Student: An aromatic patch built around a tryptophan marks this site on the IrrE N-terminal-like domain-containing protein from the Parcubacteria group.

The target is: MRKSEPHLRANVGGARNIARKLLKDAQITEVPVNLRKVLDYLKTRHDLEIWRFPFKEMDGMLVTIDGQPTIGFNPDTSWVRRRFTIAHEIGHFLMGHTCNSNENAEAEAGQFAAELLMPLAFLKVDFPNEPDLEKLSYRYIVSKEALTWHLMDCRLI

The starting 64-residue minibinder is: GIKVTYEDNPDGETPTIRIFLEDEEGEKSLVTVPAPAGLSIEEIIDVVDFAIKIHLVKKAEAQQ

Predicted structure:
């Protein structure tokens, strides 16, 4: 009997490592993370498109149509929410999630998005210097809720 | 306009939505989209609408 069932658990460490590699490769050296710069880098390496689309129910999705992977996002959401949506779909793309329904894939995409937008390397400096979560959320352009969960997941609080 | 029907997860093994299009000239197209199982009908409509737009834009570009 095998000692673990990896397909039954999200690979959080792998998701964070992929996000860190992307930030390094896209030459992201400051926060807030410039998603335009990240997407421009990804387009040099992949045939990837990103479109605004007036989804009625969803915030965004990743589909591949006629050989073209495309991220769609709903522009009628807050800037903070759009950033997390786009980062989440980038995670699905880089991790090869062909079906986004399983809990592990969604957890991995969420952890990828959190690390991409709130890199631990920056938080280790910023949080001790300014432990005000509201001010940090403005600095990173993320929700206070997302920042709080990420700090807890990274054991900084 | 364009006539659309779709099938949700028709083979039961690979979660997909299969979209059948017929344009105003009678030309038929099939678009297959990987999509999670268990989407609500409203979510399926979002997937179908987005996929159709991508398909039509790509088709128009190829015809230039």
């Amino acid at each position: 009997m095998r000692k673990s069932e990896p397909h039954l658990r999200a690979n959080v460490g792998g998701a964070r490592n992929i996000a860190r590699k992307l930030l390094k490769d896209a030459q992201i050296t400051e926060v807030p993370v410039n998603l335009r710069k990240v997407l421009d880098y990804l387009k040099t390496r992949h045939d990837l498109e990103i479109w605004r689309f007036p989804f009625k129910e969803m915030d965004g999705m990743l589909v591949t149509i006629d050989g073209q992977p495309t991220i769609g996002f709903n522009p009628d959401t807050s800037w903070v929410r759009r950033r997390f949506t786009i980062a989440h779909e980038i995670g699905h793309f880089l991790m090869g999630h062909t079906c986004n329904s399983n809990e592990n894939a969604e957890a991995e995409a969420g952890q990828f998005a959190a690390e991409l937008l709130m890199p631990l390397a920056f938080l280790k400096v910023d949080f001790p210097n300014e432990p005000d979560l509201e001010k940090l959320s403005y600095r990173y352009i993320v929700s206070k809720e997302a920042l709080t969960w990420h700090l807890m997941d990274c054991r900084l609080i | 306009g364009i006539k659309v029907t779709y099938e949700d997860n028709p083979d039961g093994e690979t979660p997909t939505i299969r979209i059948f299009l017929e344009d105003e000239e009678g030309e038929k197209s099939l678009v297959t989209v990987p999509a999670p199982a268990g989407l609500s009908i409203e979510e399926i409509i979002d997937v179908v609408d987005f996929a159709i737009k991508i398909h039509l834009v790509k088709k128009a570009e190829a015809q230039q």

How do they meet?

Tutor: Nothing here is measured in a lab: structures and outcomes alike are computed predictions. That tryptophan is the target's W51, which forms the patch with F53 and F55. The binder's helix lies across it, presenting D49, F50, K53, I54 and V57. Earlier in the helix, E42, E43 and D46 meet the target loop running from F55 to M58, while the binder's third strand rests against target V63 and I65.

Student: The first step is F50→E, in the binder's helix. What's its predicted effect on binding?

Tutor: Negative, and strongly so. F50 nestles among target W51, F53, F55, M61 and V63 and reaches T70 through G72. Glutamate touches only F53 and P54, and the binder shifts. A charge probably sits poorly in such a greasy pocket.

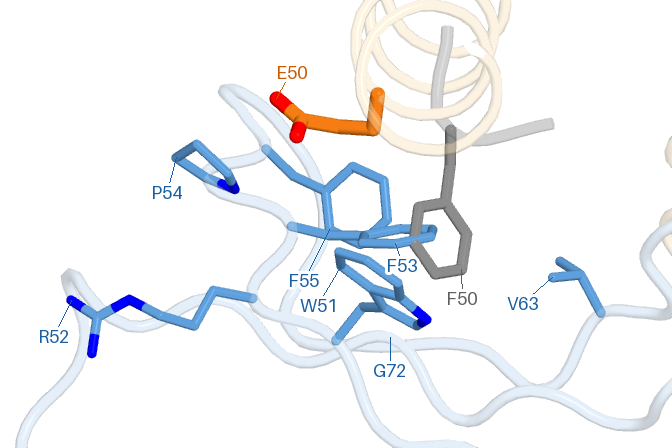
Binder F50→E is shown with the old side chain gray, the new one orange, and target residues including W51, F53 and F55 blue. In every panel, a dashed line is a polar contact in that particular model; the text follows the consensus of the predictions, so the two can differ.

Student: With F50→V instead, would the binder hold on more firmly?

Tutor: No, less firmly, by the prediction. Valine keeps only target F53 and F55, and again the binder moves. It is hydrophobic, which may explain the milder loss, but seems too small to fill the pocket.

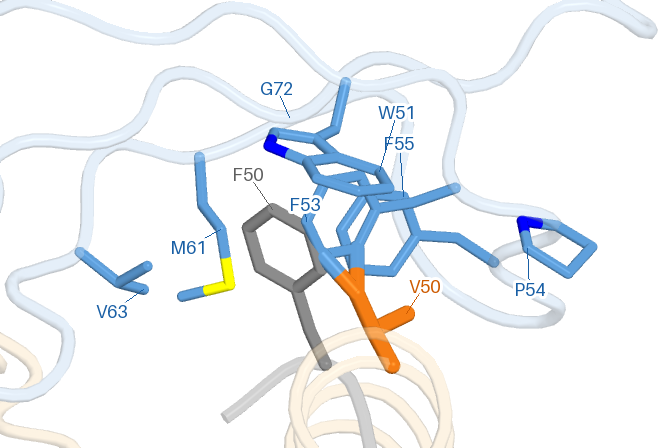
Binder F50→V is shown with target residues including W51, F53, F55 and V63.

Student: Is P15→Y, in a binder loop, harmful or helpful?

Tutor: Neither, as modelled. Proline leans on target C99, whereas tyrosine finds no lasting partner. Binder T32 gains backbone bonding to target D66 while other contacts lapse, so the changes may cancel. The starting design remains the baseline.

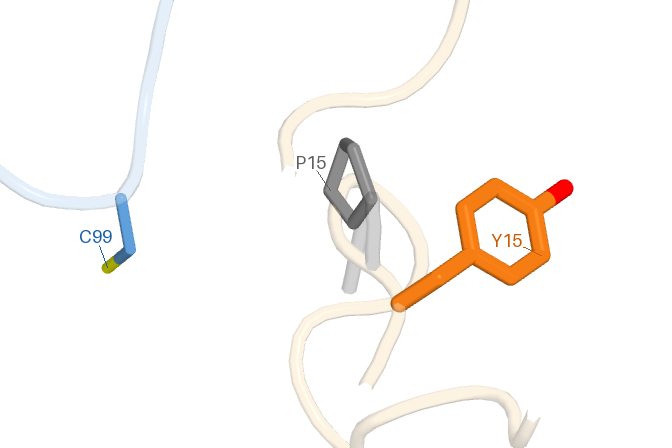
Binder P15→Y is shown with target C99.

Student: What's the computed effect of E13→Y, in the same loop?

Tutor: Positive, so Y13 enters the baseline. Neither side chain holds a steady contact with the target, so there is no direct explanation. Elsewhere, binder S29 and the L30 backbone gain hydrogen bonds to target D66, while binder P15, V33 and E43 leave target C99, I65 and E57, respectively. The benefit may be indirect, though the L30 bonds also appear with both F50 swaps and cannot guarantee a gain.

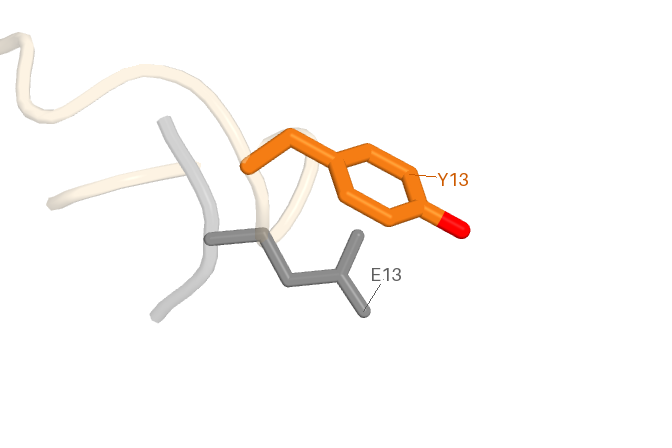
Binder E13→Y is shown with no target residue close enough to draw.

Student: Would the helix swap E42→V tighten the hold?

Tutor: No, the predicted hold is far weaker. Both residues touch target E57, but the binder repositions, and S29 and L30 lose their bonds to target D66. Valine is a poorer helix former than glutamate, which might contribute.

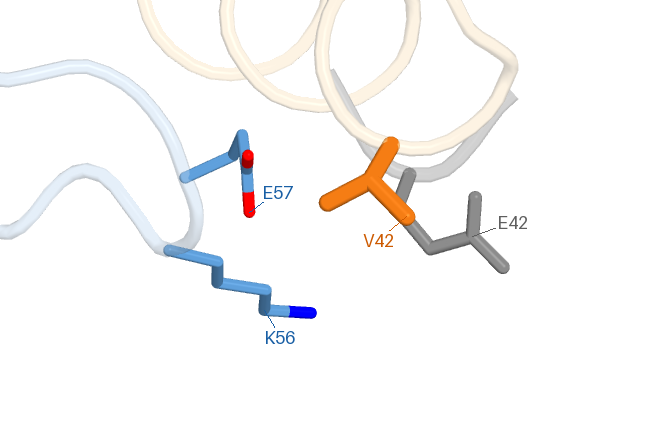
Binder E42→V is shown with target K56 and E57.

Student: Does V57→I, late in the helix, harm or help?

Tutor: Neither, the prediction suggests. Isoleucine rests on target W51 just as valine does. Both are branched and hydrophobic, and the extra carbon seems to add nothing, so V57 stays.

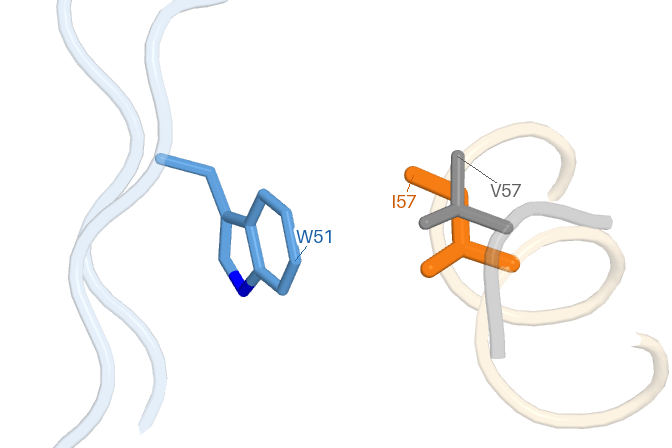
Binder V57→I is shown with target W51.

Student: What is expected of K28→A, on the third strand?

Tutor: Neutral. Lysine only grazes target D66, and so does alanine. The positive charge apparently contributes little, and the baseline keeps K28.

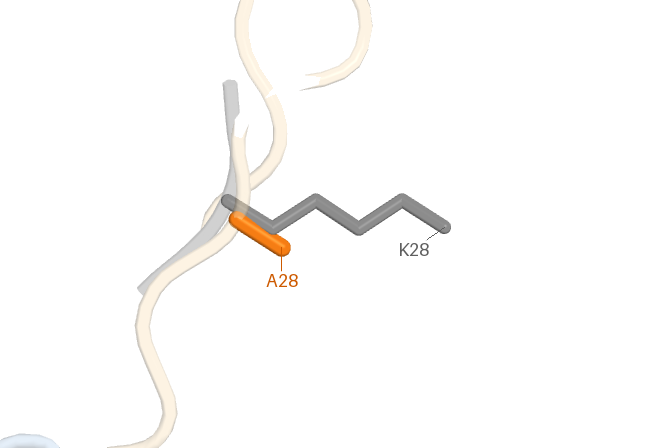
Binder K28→A is shown without target residues, none being near enough.

Student: Would the binder grip more firmly with F50→Q?

Tutor: No, far less firmly, as computed. In the baseline, F50 contacts target W51, F53, F55, T70 and G72. With glutamine the binder cannot be placed reliably, so its contacts are unknown. Since glutamine is uncharged, the simplest reading of all the F50 swaps is that the pocket favors a large nonpolar ring.

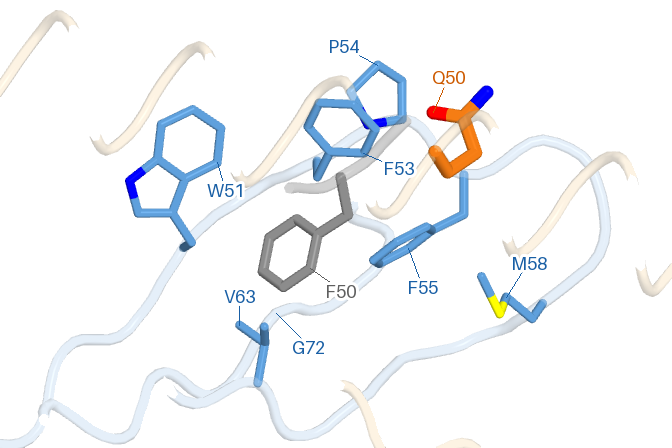
Binder F50→Q is shown with target residues including W51, F53, F55 and M58.

Student: Is the helix swap D49→V harmful or helpful?

Tutor: Very harmful, by the prediction. Aspartate and valine both lie against target F53, but binder S29 and L30 let go of target D66. A greasy residue beside an aromatic ring sounds attractive, yet it gains no new partner, and the local contact doesn't explain the loss.

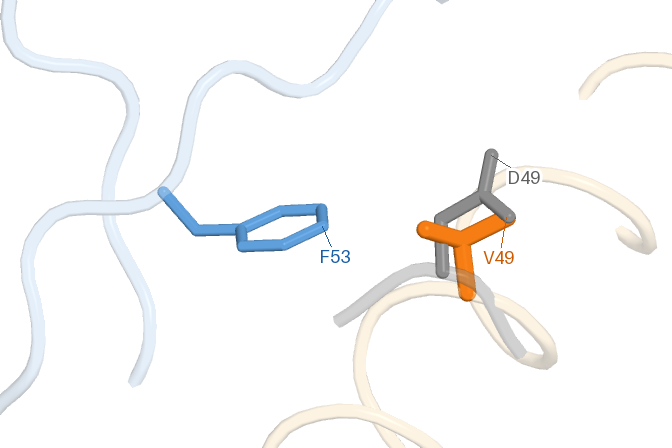
Binder D49→V is shown with target F53.

Student: What does K28→H do to modelled binding?

Tutor: The effect is sharply negative. Histidine loses lysine's glancing touch on target D66, and the bonds from neighboring binder S29 and L30 to D66 vanish. Alanine is tolerated here, so lost charge is an unlikely cause. Histidine's ring may instead disturb how the strand lies.

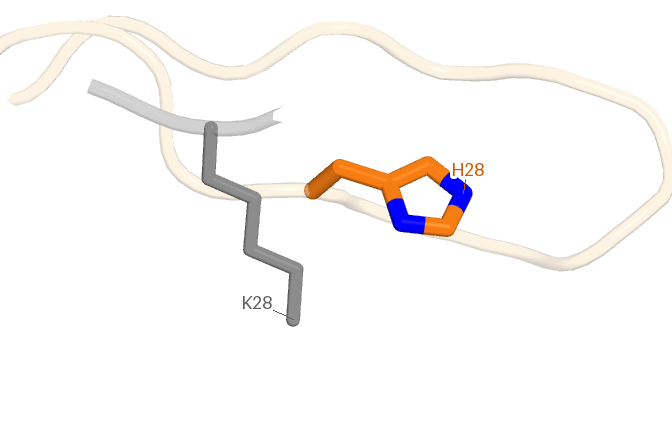
Binder K28→H is shown with the old binder laid onto the new pose and no target residue close enough to draw.

Student: If the helix carried V47→D, would it hold more firmly?

Tutor: No, a much weaker hold is predicted. Valine sits against target M61, a good hydrophobic match. The aspartate variant has no trustworthy placement, so we can only infer that burying a charge beside methionine is costly.

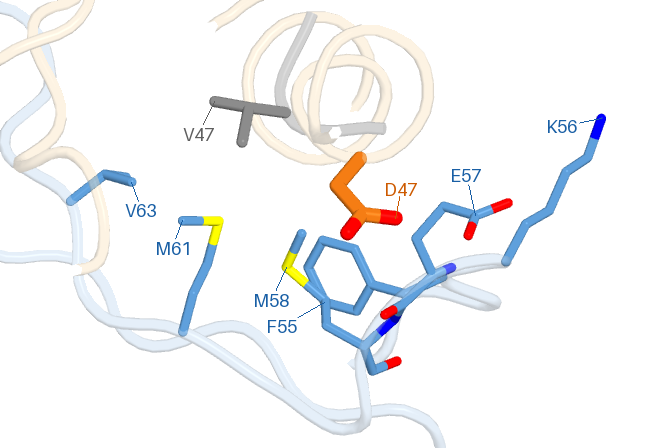
Binder V47→D is shown laid onto the earlier design's pose, with target residues including M58, M61 and V63.

Student: Is V57→Y a help or a harm?

Tutor: A harm, as modelled. Tyrosine still meets target W51, but the binder settles differently: P15 and P34 reach target N100, while S29 and L30 release D66. Since isoleucine is tolerated, the larger ring may be too bulky for the baseline arrangement.

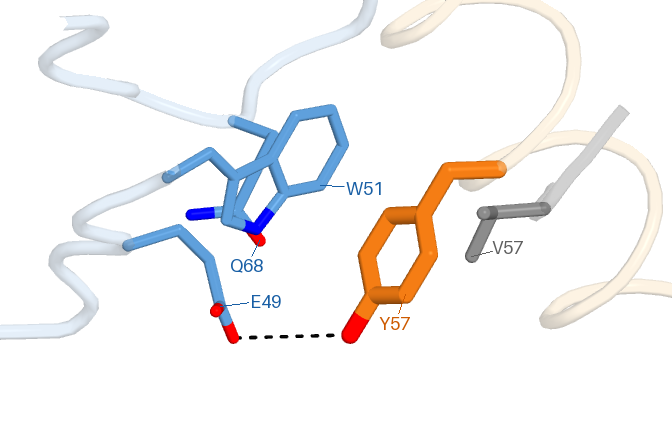
Binder V57→Y is shown with target E49, W51 and Q68, the old binder laid onto the new pose.

Student: And the predicted effect of D49→A?

Tutor: Negative, by a wide margin. Alanine keeps the contact with target F53, and binder A51 gains one with I65, but the S29 and L30 bonds to target D66 disappear. Alanine suits helices, so poor helix formation cannot explain both this and valine. Aspartate's charge or polarity may matter in a way the contacts don't reveal.

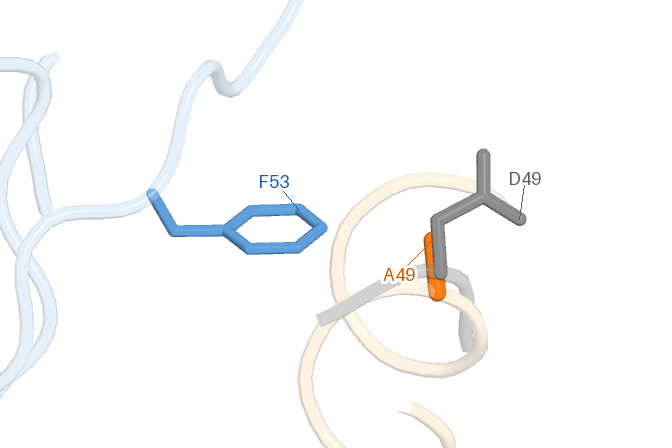
Binder D49→A is shown with target F53.

Student: Would K53→M, a helical turn along, give a firmer grip?

Tutor: No, a far looser one is expected. Lysine touches target F53, and methionine adds W51. Other helix contacts appear too, yet binder S29 and L30 again part from target D66. Perhaps closer helix packing comes at the strand's expense.

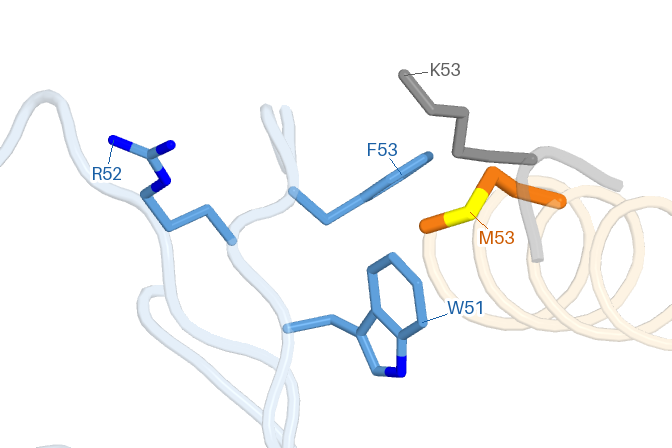
Binder K53→M is shown with target W51, R52 and F53.

Student: Is the third-strand swap S29→K harmful or helpful?

Tutor: Neither, according to the prediction. Serine's hydrogen bond to target D66 becomes a salt bridge, and binder E43 regains target E57. One polar link seems to substitute for another, so the baseline keeps serine.

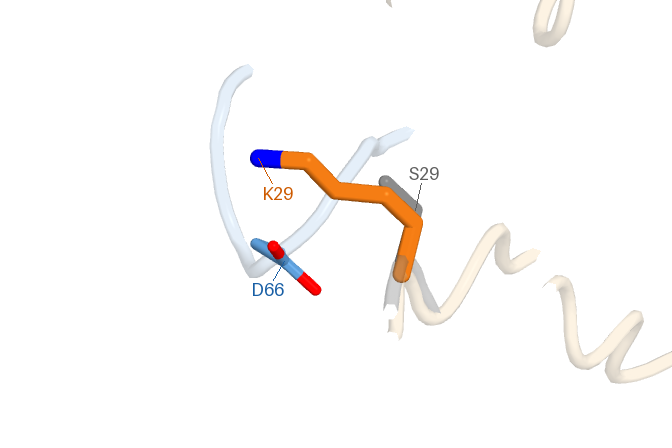
Binder S29→K is shown with target D66.

Student: What's the computed effect of D46→R, in the helix?

Tutor: Heavily negative. Aspartate tucks against the target's F55 to M58 loop and hydrogen bonds to the backbone of K56 and E57. Arginine still touches K56 and M58, but loses those bonds and brings its positive charge near K56. Binder E42 also leaves target E57. The loop probably favors a short acceptor for its backbone NH groups.

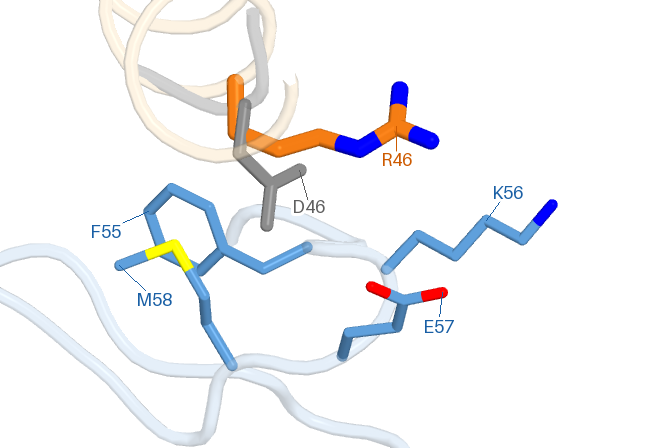
Binder D46→R is shown with target F55, K56, E57 and M58.

Student: With P34→E on the third strand, would the binder hold more firmly?

Tutor: Yes, more firmly, as predicted, and E34 joins the baseline. Proline rests on target T98, whereas glutamate bonds backbone to backbone with T64. The binder shifts, T32 takes over target D66 from S29 and L30, and V33 regains target I65. Proline lacks a backbone NH, so the gain may come from freeing the strand to pair, more than from glutamate's charge. No other swap here separates those ideas.

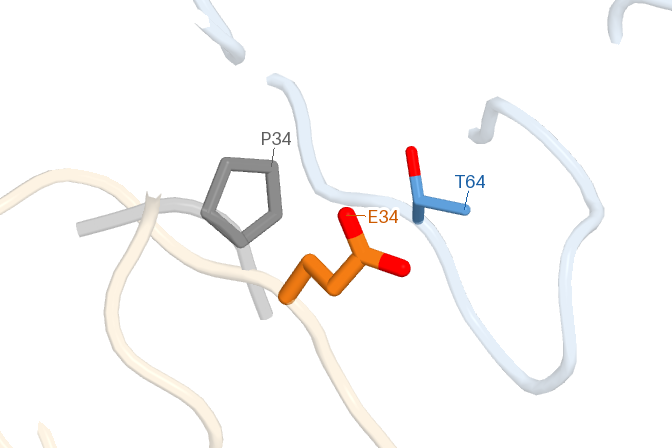
Binder P34→E is shown with target T64, the old binder laid onto the new pose.

Student: Which design is best overall?

Tutor: The one carrying E13→Y and P34→E. It is predicted to bind far better than the start, and its interface is modelled with confidence.

Its sequence is: GIKVTYEDNPDGYTPTIRIFLEDEEGEKSLVTVEAPAGLSIEEIIDVVDFAIKIHLVKKAEAQQ

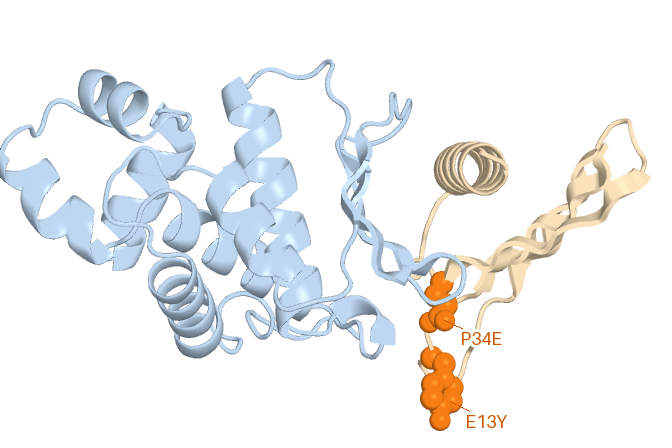
The final complex is shown with the target pale blue, the binder pale orange, and the side chains from E13→Y and P34→E as orange spheres.

Student: So what does this target want from a binder?

Tutor: The predictions favor a helix with a hydrophobic center: a large aromatic at binder position 50 for the target's W51, F53 and F55 pocket, a nonpolar residue at 47 against target M61, and valine or isoleucine at 57 against W51. Around that center they favor charged residues, with binder D46 bonding to the target loop's backbone, and E42, D49 and K53 retained for less obvious reasons.

They also favor a third strand whose backbone at 32 and 34 can pair with target D66 and T64, with glutamate preferred to proline at 34. Tyrosine is favored at binder position 13, apparently indirectly.

They argue against small or polar residues at binder position 50, arginine at 46, aspartate at 47, tyrosine at 57 and histidine at 28, and against making the helix's charged rim greasy merely because target aromatics lie nearby.